The target is a bacterial GNAT family N-acetyltransferase. Its site comprises an N-terminal strand, a neighbouring helix and residues near the C-terminus.

Target sequence: MQIHFSQWQLRSFHPDDAPALAKYANNRNVSRNLWDKHPYPYRLADAAEWIQYAMQQEPETIFAIASATEVIGCIGMLPQSDVARLSAEVGYWLGEPFWGQGITTSALQALTEYAFTQLGMVRLFASVMEWNPASARVLEKAGYQYEGRLRKSAIKDGQIIDQWLYAMVRE

Starting 78-residue minibinder: MKKRERVVIDLRDALSPKERNERKERVLEALKELGIDDYFLFLVDTKKGRPIITIFVANEEERELVRRAVKEMGLKEI

Nothing here is measured: structures and effects on binding are all computed predictions. The binder's second strand pairs with the target's N-terminal strand. Each variant is compared with the parent sequence, the best design so far. Edited residues are always the binder's.

Consider first leucine in place of Phe42 and tyrosine in place of Phe56. Phe42, on the second strand, contacts target Ile3, Ala110, Glu113 and Tyr114; Phe56, on the third, contacts target Glu113. Predicted binding is about unchanged, and the parent stays. Leu42 shifts to target Met1, Ile3 and Gln118 while Tyr56 retains target Glu113, so new packing may offset what is lost.

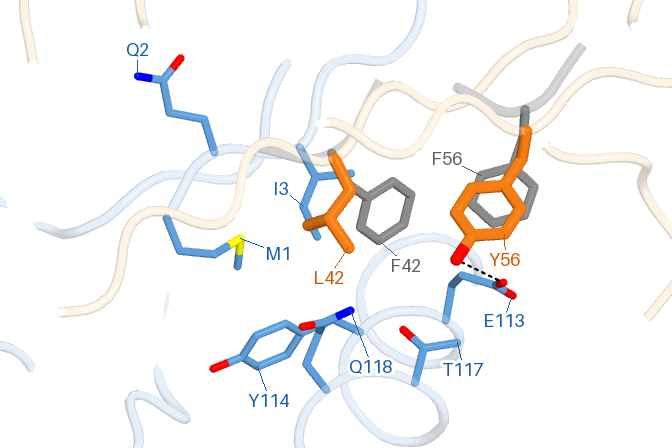
Leu42 and Tyr56 near target Ile3 and Glu113, with old side chains gray, new ones orange and target residues blue. Throughout, dashed lines are the polar contacts of just the one model drawn; the discussion ignores those that don't recur across predictions.

The next variant has tyrosine in place of Met1, which touches target Gln109, and lysine in place of Asp45, which has no stable contact. With these introduced, predicted affinity rises, and both are carried forward. Tyr1 hydrogen-bonds to target Glu113 and also lies against target Phe116, Met168 and Arg170. Lys45 makes no stable contact, so the ring and its hydroxyl are the likelier cause, though neither edit is tested alone.

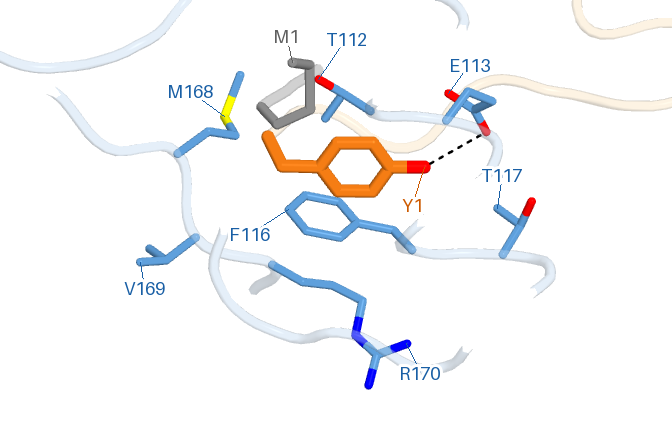
Tyrosine in place of Met1, near target Glu113, Phe116, Met168 and Arg170.

Arginine in place of Phe42 and methionine in place of Phe56 remove rings that together cover target Ile3, Glu113, Tyr114 and Thr117. With these in place, the binder is predicted to fall far short of the parent sequence. No reliable pose emerges; burying a charge near target Ile3 may be costly.

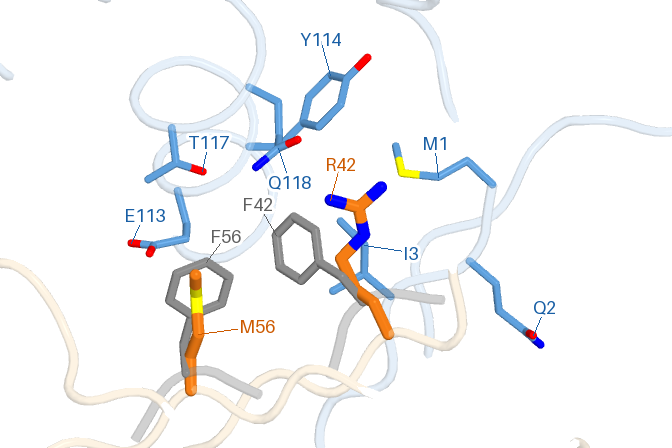
Arg42 and Met56 with target Ile3, Glu113 and Tyr114.

Take leucine in place of both Asn21 and Phe40. Asn21, on the first helix, hydrogen-bonds to target Gln2; Phe40, on the second strand, contacts target Phe5, Gln109, Ala110 and Glu113. The pair greatly harms predicted binding. Leu21 only grazes target Gln2 and Leu40 retains just target Ala110 and Glu113, so the lost bond and reduced packing may both matter.

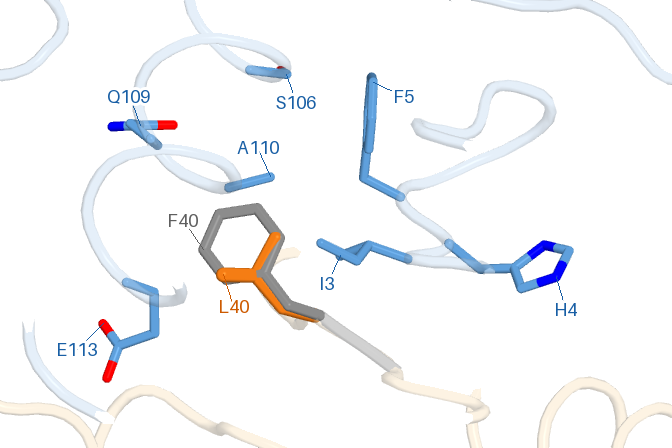
Leucine in place of Phe40, near target Phe5, Gln109 and Ala110.

Glycine in place of Phe40 removes that same ring, and isoleucine in place of Leu41 alters a residue that meets target His4 through packing and a backbone hydrogen bond. With these introduced, modelled affinity falls sharply. The pose is uncertain, plausibly because glycine gives up packing and loosens the strand.

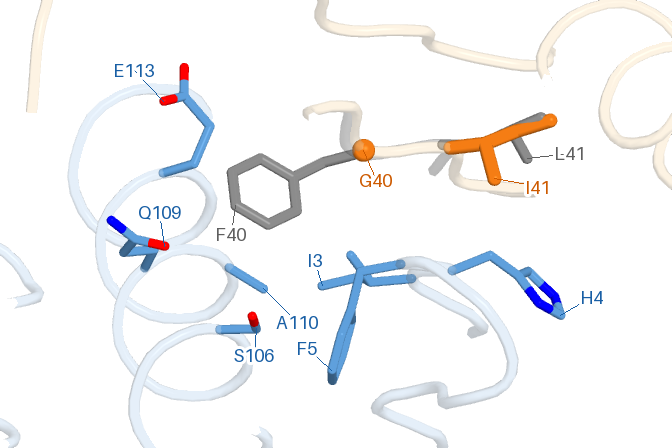
Gly40 and Ile41, overlaid on the parent's pose near target His4 and Phe5.

Phenylalanine in place of Tyr1 changes the residue bonded to target Glu113, while valine in place of Phe42 shortens one touching target Ile3, Glu113 and Tyr114. This binder is predicted to greatly underperform the parent sequence. It cannot be placed confidently; the missing hydroxyl or valine's short reach could be responsible.

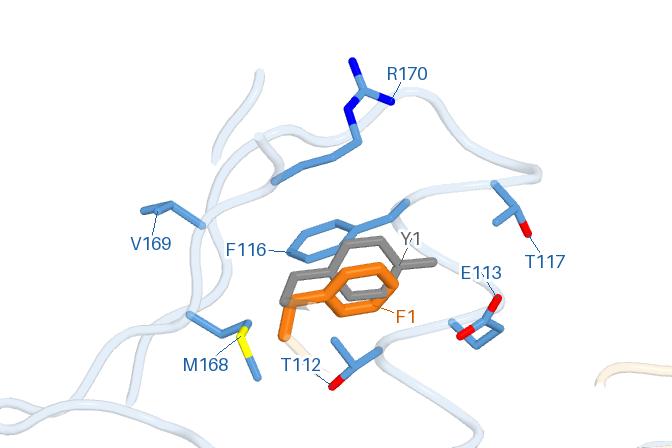
Phenylalanine in place of Tyr1, near target Glu113 and Phe116.

Now consider leucine in place of Tyr39, a loop residue touching target Phe5 and bonded to the target Ser6 backbone, with glutamine in place of Phe42, beside target Ile3 and Tyr114. Predicted binding suffers badly. No dependable pose results, and glutamine may be too polar for that patch.

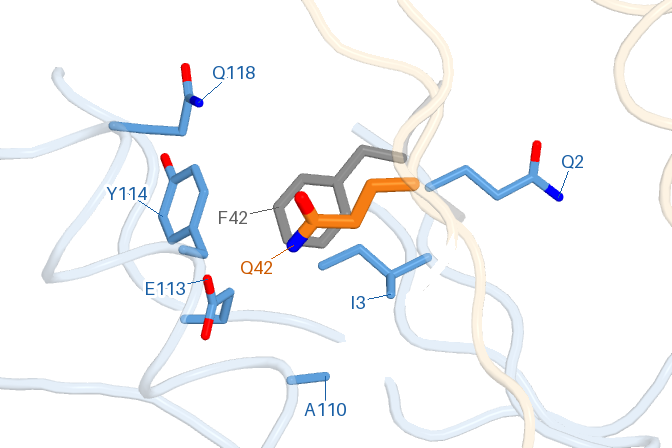
Glutamine in place of Phe42, near target Ile3 and Tyr114.

Methionine in place of Tyr1 and isoleucine in place of Phe40 replace rings resting on target Phe116 and Phe5, respectively. With these introduced, computed affinity drops steeply. The pose is unresolved. Since the starting design docks with methionine, lost packing at position 40 probably contributes.

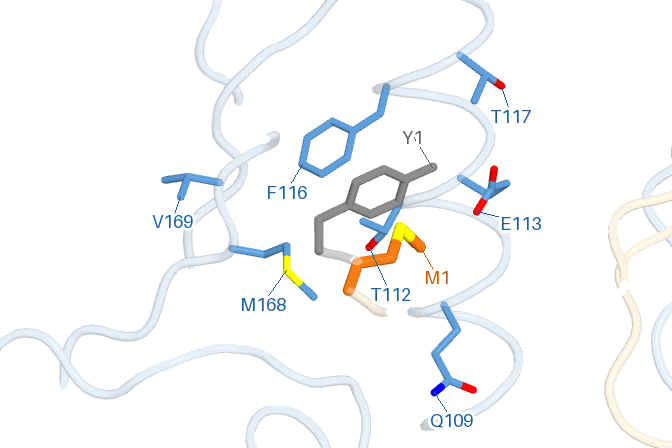
Methionine in place of Tyr1, overlaid on the parent's pose near target Glu113 and Phe116.

Histidine in place of Leu41 and tyrosine in place of Phe42 alter the stretch contacting target Ile3, His4, Glu113 and Tyr114. With both in place, the binder trails the parent sequence widely in predicted binding. Its placement is uncertain, and added polarity on the pairing strand may be unwelcome.

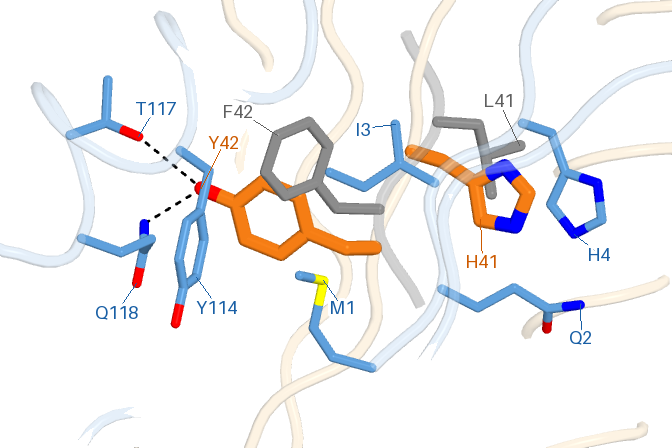
His41 and Tyr42 with target Ile3, His4 and Tyr114.

Turn to lysine in place of Arg6 and isoleucine in place of Thr54, on the first and third strands, where neither old residue steadily touches the target. The pair greatly helps predicted binding and joins the parent sequence. Lys6 still lacks stable contact and Ile54 only brushes target Gln118, so contacts do not explain the gain. Better packing within the binder is one possibility.

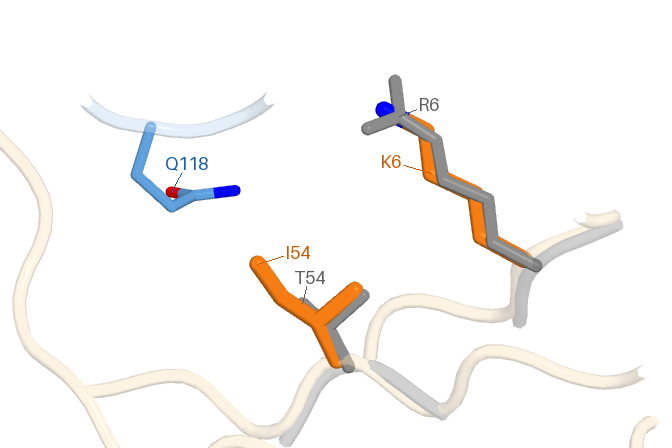
Lys6 and Ile54 with target Gln118.

Next come phenylalanine in place of Tyr39, bonded to the target Ser6 backbone, and tyrosine in place of Phe42, which now contacts target Ile3, Glu113, Tyr114 and Gln118. With these introduced, predicted affinity falls markedly. Phe39 touches target Phe5 but loses the bond. Tyr42 bonds to the target Tyr114 backbone yet loses target Glu113 and Gln118, and binder Asn21 loses its bond too. Accommodating the new hydroxyl may displace the interface.

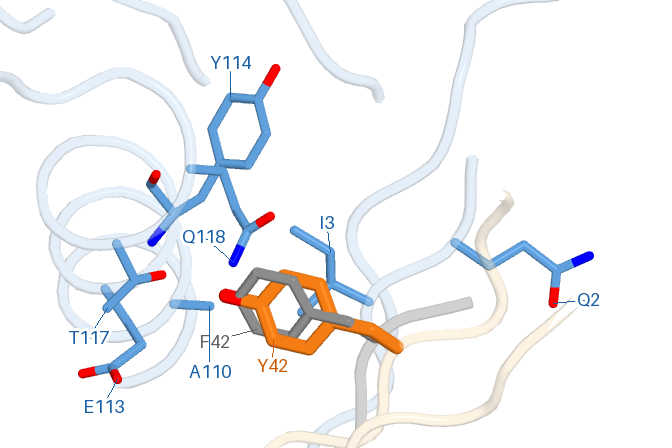
Tyrosine in place of Phe42, near target Ile3 and Tyr114.

Methionine in place of Val44, a second-strand residue touching target Met1, accompanies leucine in place of Ile78, which has no steady contact. With these in place, the binder is predicted to outperform the parent sequence, and both are kept. Met44 reaches target Gln118 as well as target Met1, while Leu78 gains no contact. The longer side chain is a plausible, unisolated cause.

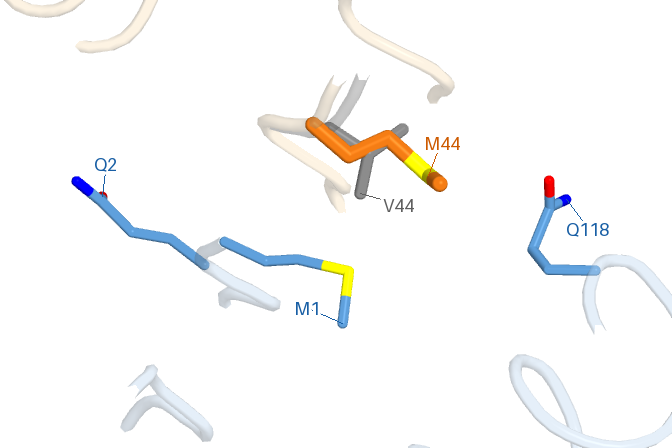
Methionine in place of Val44, near target Met1 and Gln118.

Consider tyrosine in place of Lys24 and serine in place of Leu43. Lys24, on the first helix, bonds to target Gln2 and touches target His4; Leu43 meets target Gln2 through backbone and side chain. Predicted binding is much weaker. Tyr24 adds hydrogen bonds to target His4 and Ser43 preserves the pairing, but binder Asn21, Leu41 and Phe42 each lose a contact, suggesting that the ring disturbs its neighbours.

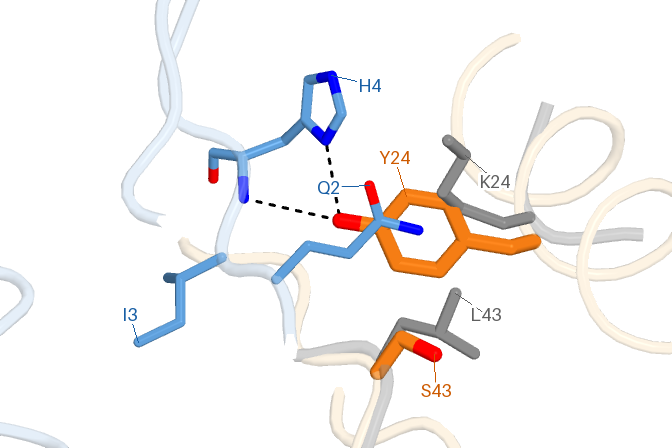
Tyr24 and Ser43 with target Gln2 and His4.

Valine in place of Phe42 and glycine in place of Phe56 change residues covering target Ile3, Glu113, Tyr114, Thr117 and Gln118. With these introduced, modelled affinity plunges. No trustworthy pose is found, probably because too little side chain remains against the target helix.

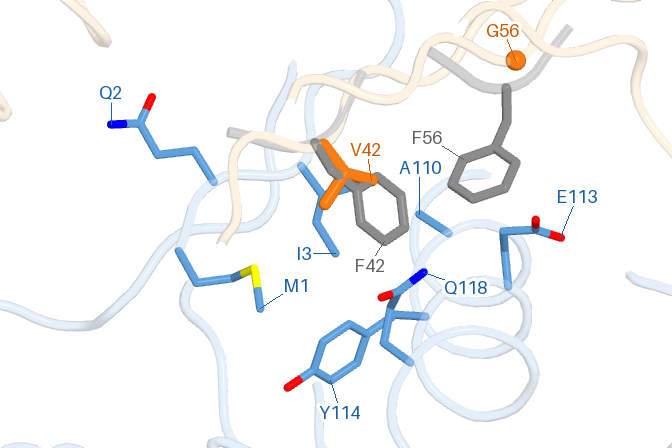
Val42 and Gly56 with target Ile3, Glu113 and Tyr114.

Another variant has asparagine in place of Leu41, paired with target His4, and tryptophan in place of Phe42, against target Ile3 and Tyr114. So edited, the binder is predicted to do far worse than the parent sequence. Its pose is indeterminate; tryptophan may be too bulky, and asparagine generally suits strands poorly.

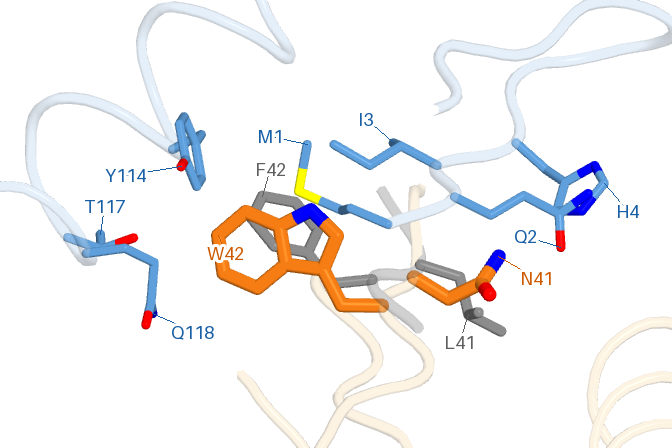
Asn41 and Trp42 with target Ile3, His4 and Tyr114.

Take valine in place of Tyr39, now only skimming target His4, Phe5 and Ser6, and lysine in place of Phe40, which bridges target Phe5 and the helix. The edits severely impair predicted binding. Val39 stays marginal, Lys40 retains only target Gln109 and Ala110, and binder Phe42 loses target Gln118. Lysine seems unable to replace the broad ring.

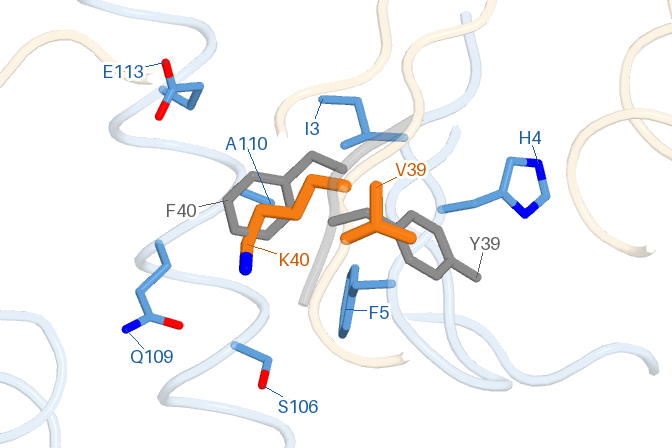
Val39 and Lys40 with target Phe5, Gln109 and Ala110.

Phenylalanine in place of Arg4, a loop residue salt-bridged to target Glu113, comes with arginine in place of Leu43, paired with target Gln2. With these introduced, expected affinity declines steeply. There is no reliable pose; losing the salt bridge or charging the strand could each contribute.

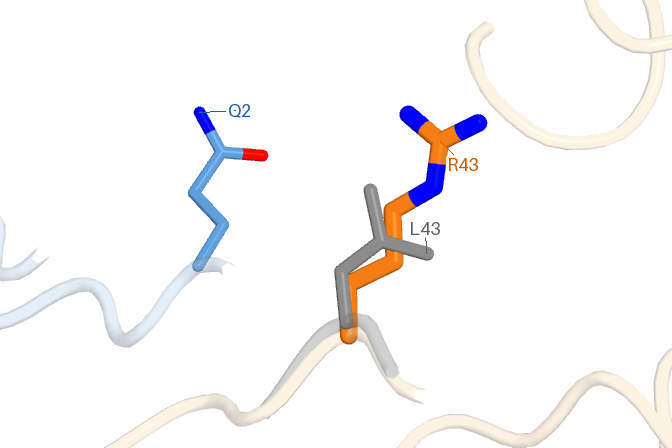
Arginine in place of Leu43, beside target Gln2.

Tyrosine in place of both Lys24 and Phe56 changes contacts with target Gln2 and His4, and with target Glu113 and Thr117, respectively. With both in place, the binder lags far behind the parent sequence in predicted binding. Tyr24 bonds to target His4 and Tyr56 to target Thr117 and Gln118, but binder Leu41 and Phe42 lose packing. The same losses accompany the earlier Tyr24 variant, making that edit the likelier cause.

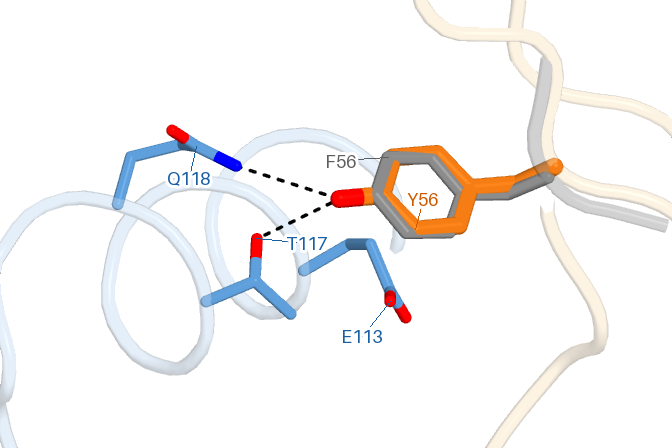
Tyrosine in place of Phe56, near target Glu113, Thr117 and Gln118.

The best design carries Tyr1, Lys6, Met44, Lys45, Ile54 and Leu78, and is predicted to bind far better than the start, with a confidently modelled interface.

Final sequence: YKKREKVVIDLRDALSPKERNERKERVLEALKELGIDDYFLFLMKTKKGRPIIIIFVANEEERELVRRAVKEMGLKEL

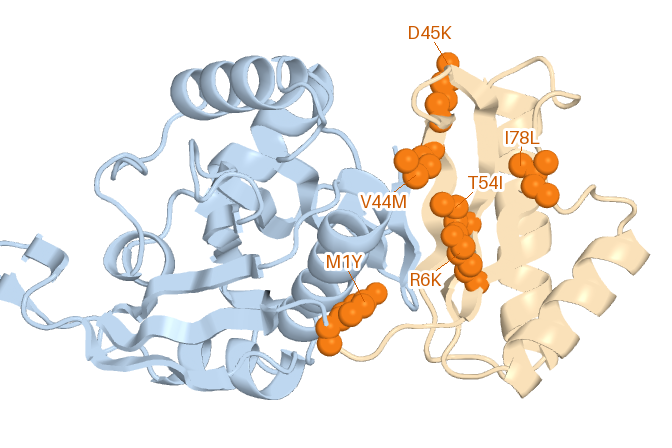
The final complex, with target pale blue, binder pale orange and side chains differing from the start as orange spheres.

The predictions favor a binder strand whose Leu41 and Leu43 pair with target His4 and Gln2, supported by binder Asn21, Lys24 and Leu28. Hydrophobic side chains cover the adjoining surface: phenylalanine at binder positions 40, 42 and 56, although Leu42 with Tyr56 is tolerated in the starting design. At the edges, the favored design has Tyr1 and Arg4 engaging target Glu113, and Met44 and Ile54 near target Gln118. Because edits come in pairs, individual preferences remain inferences. The predictions disfavor replacing binder Phe40, putting small, polar or oversized residues at 42, adding polar residues at 41 or 43, and gaining hydrogen bonds at the expense of existing packing.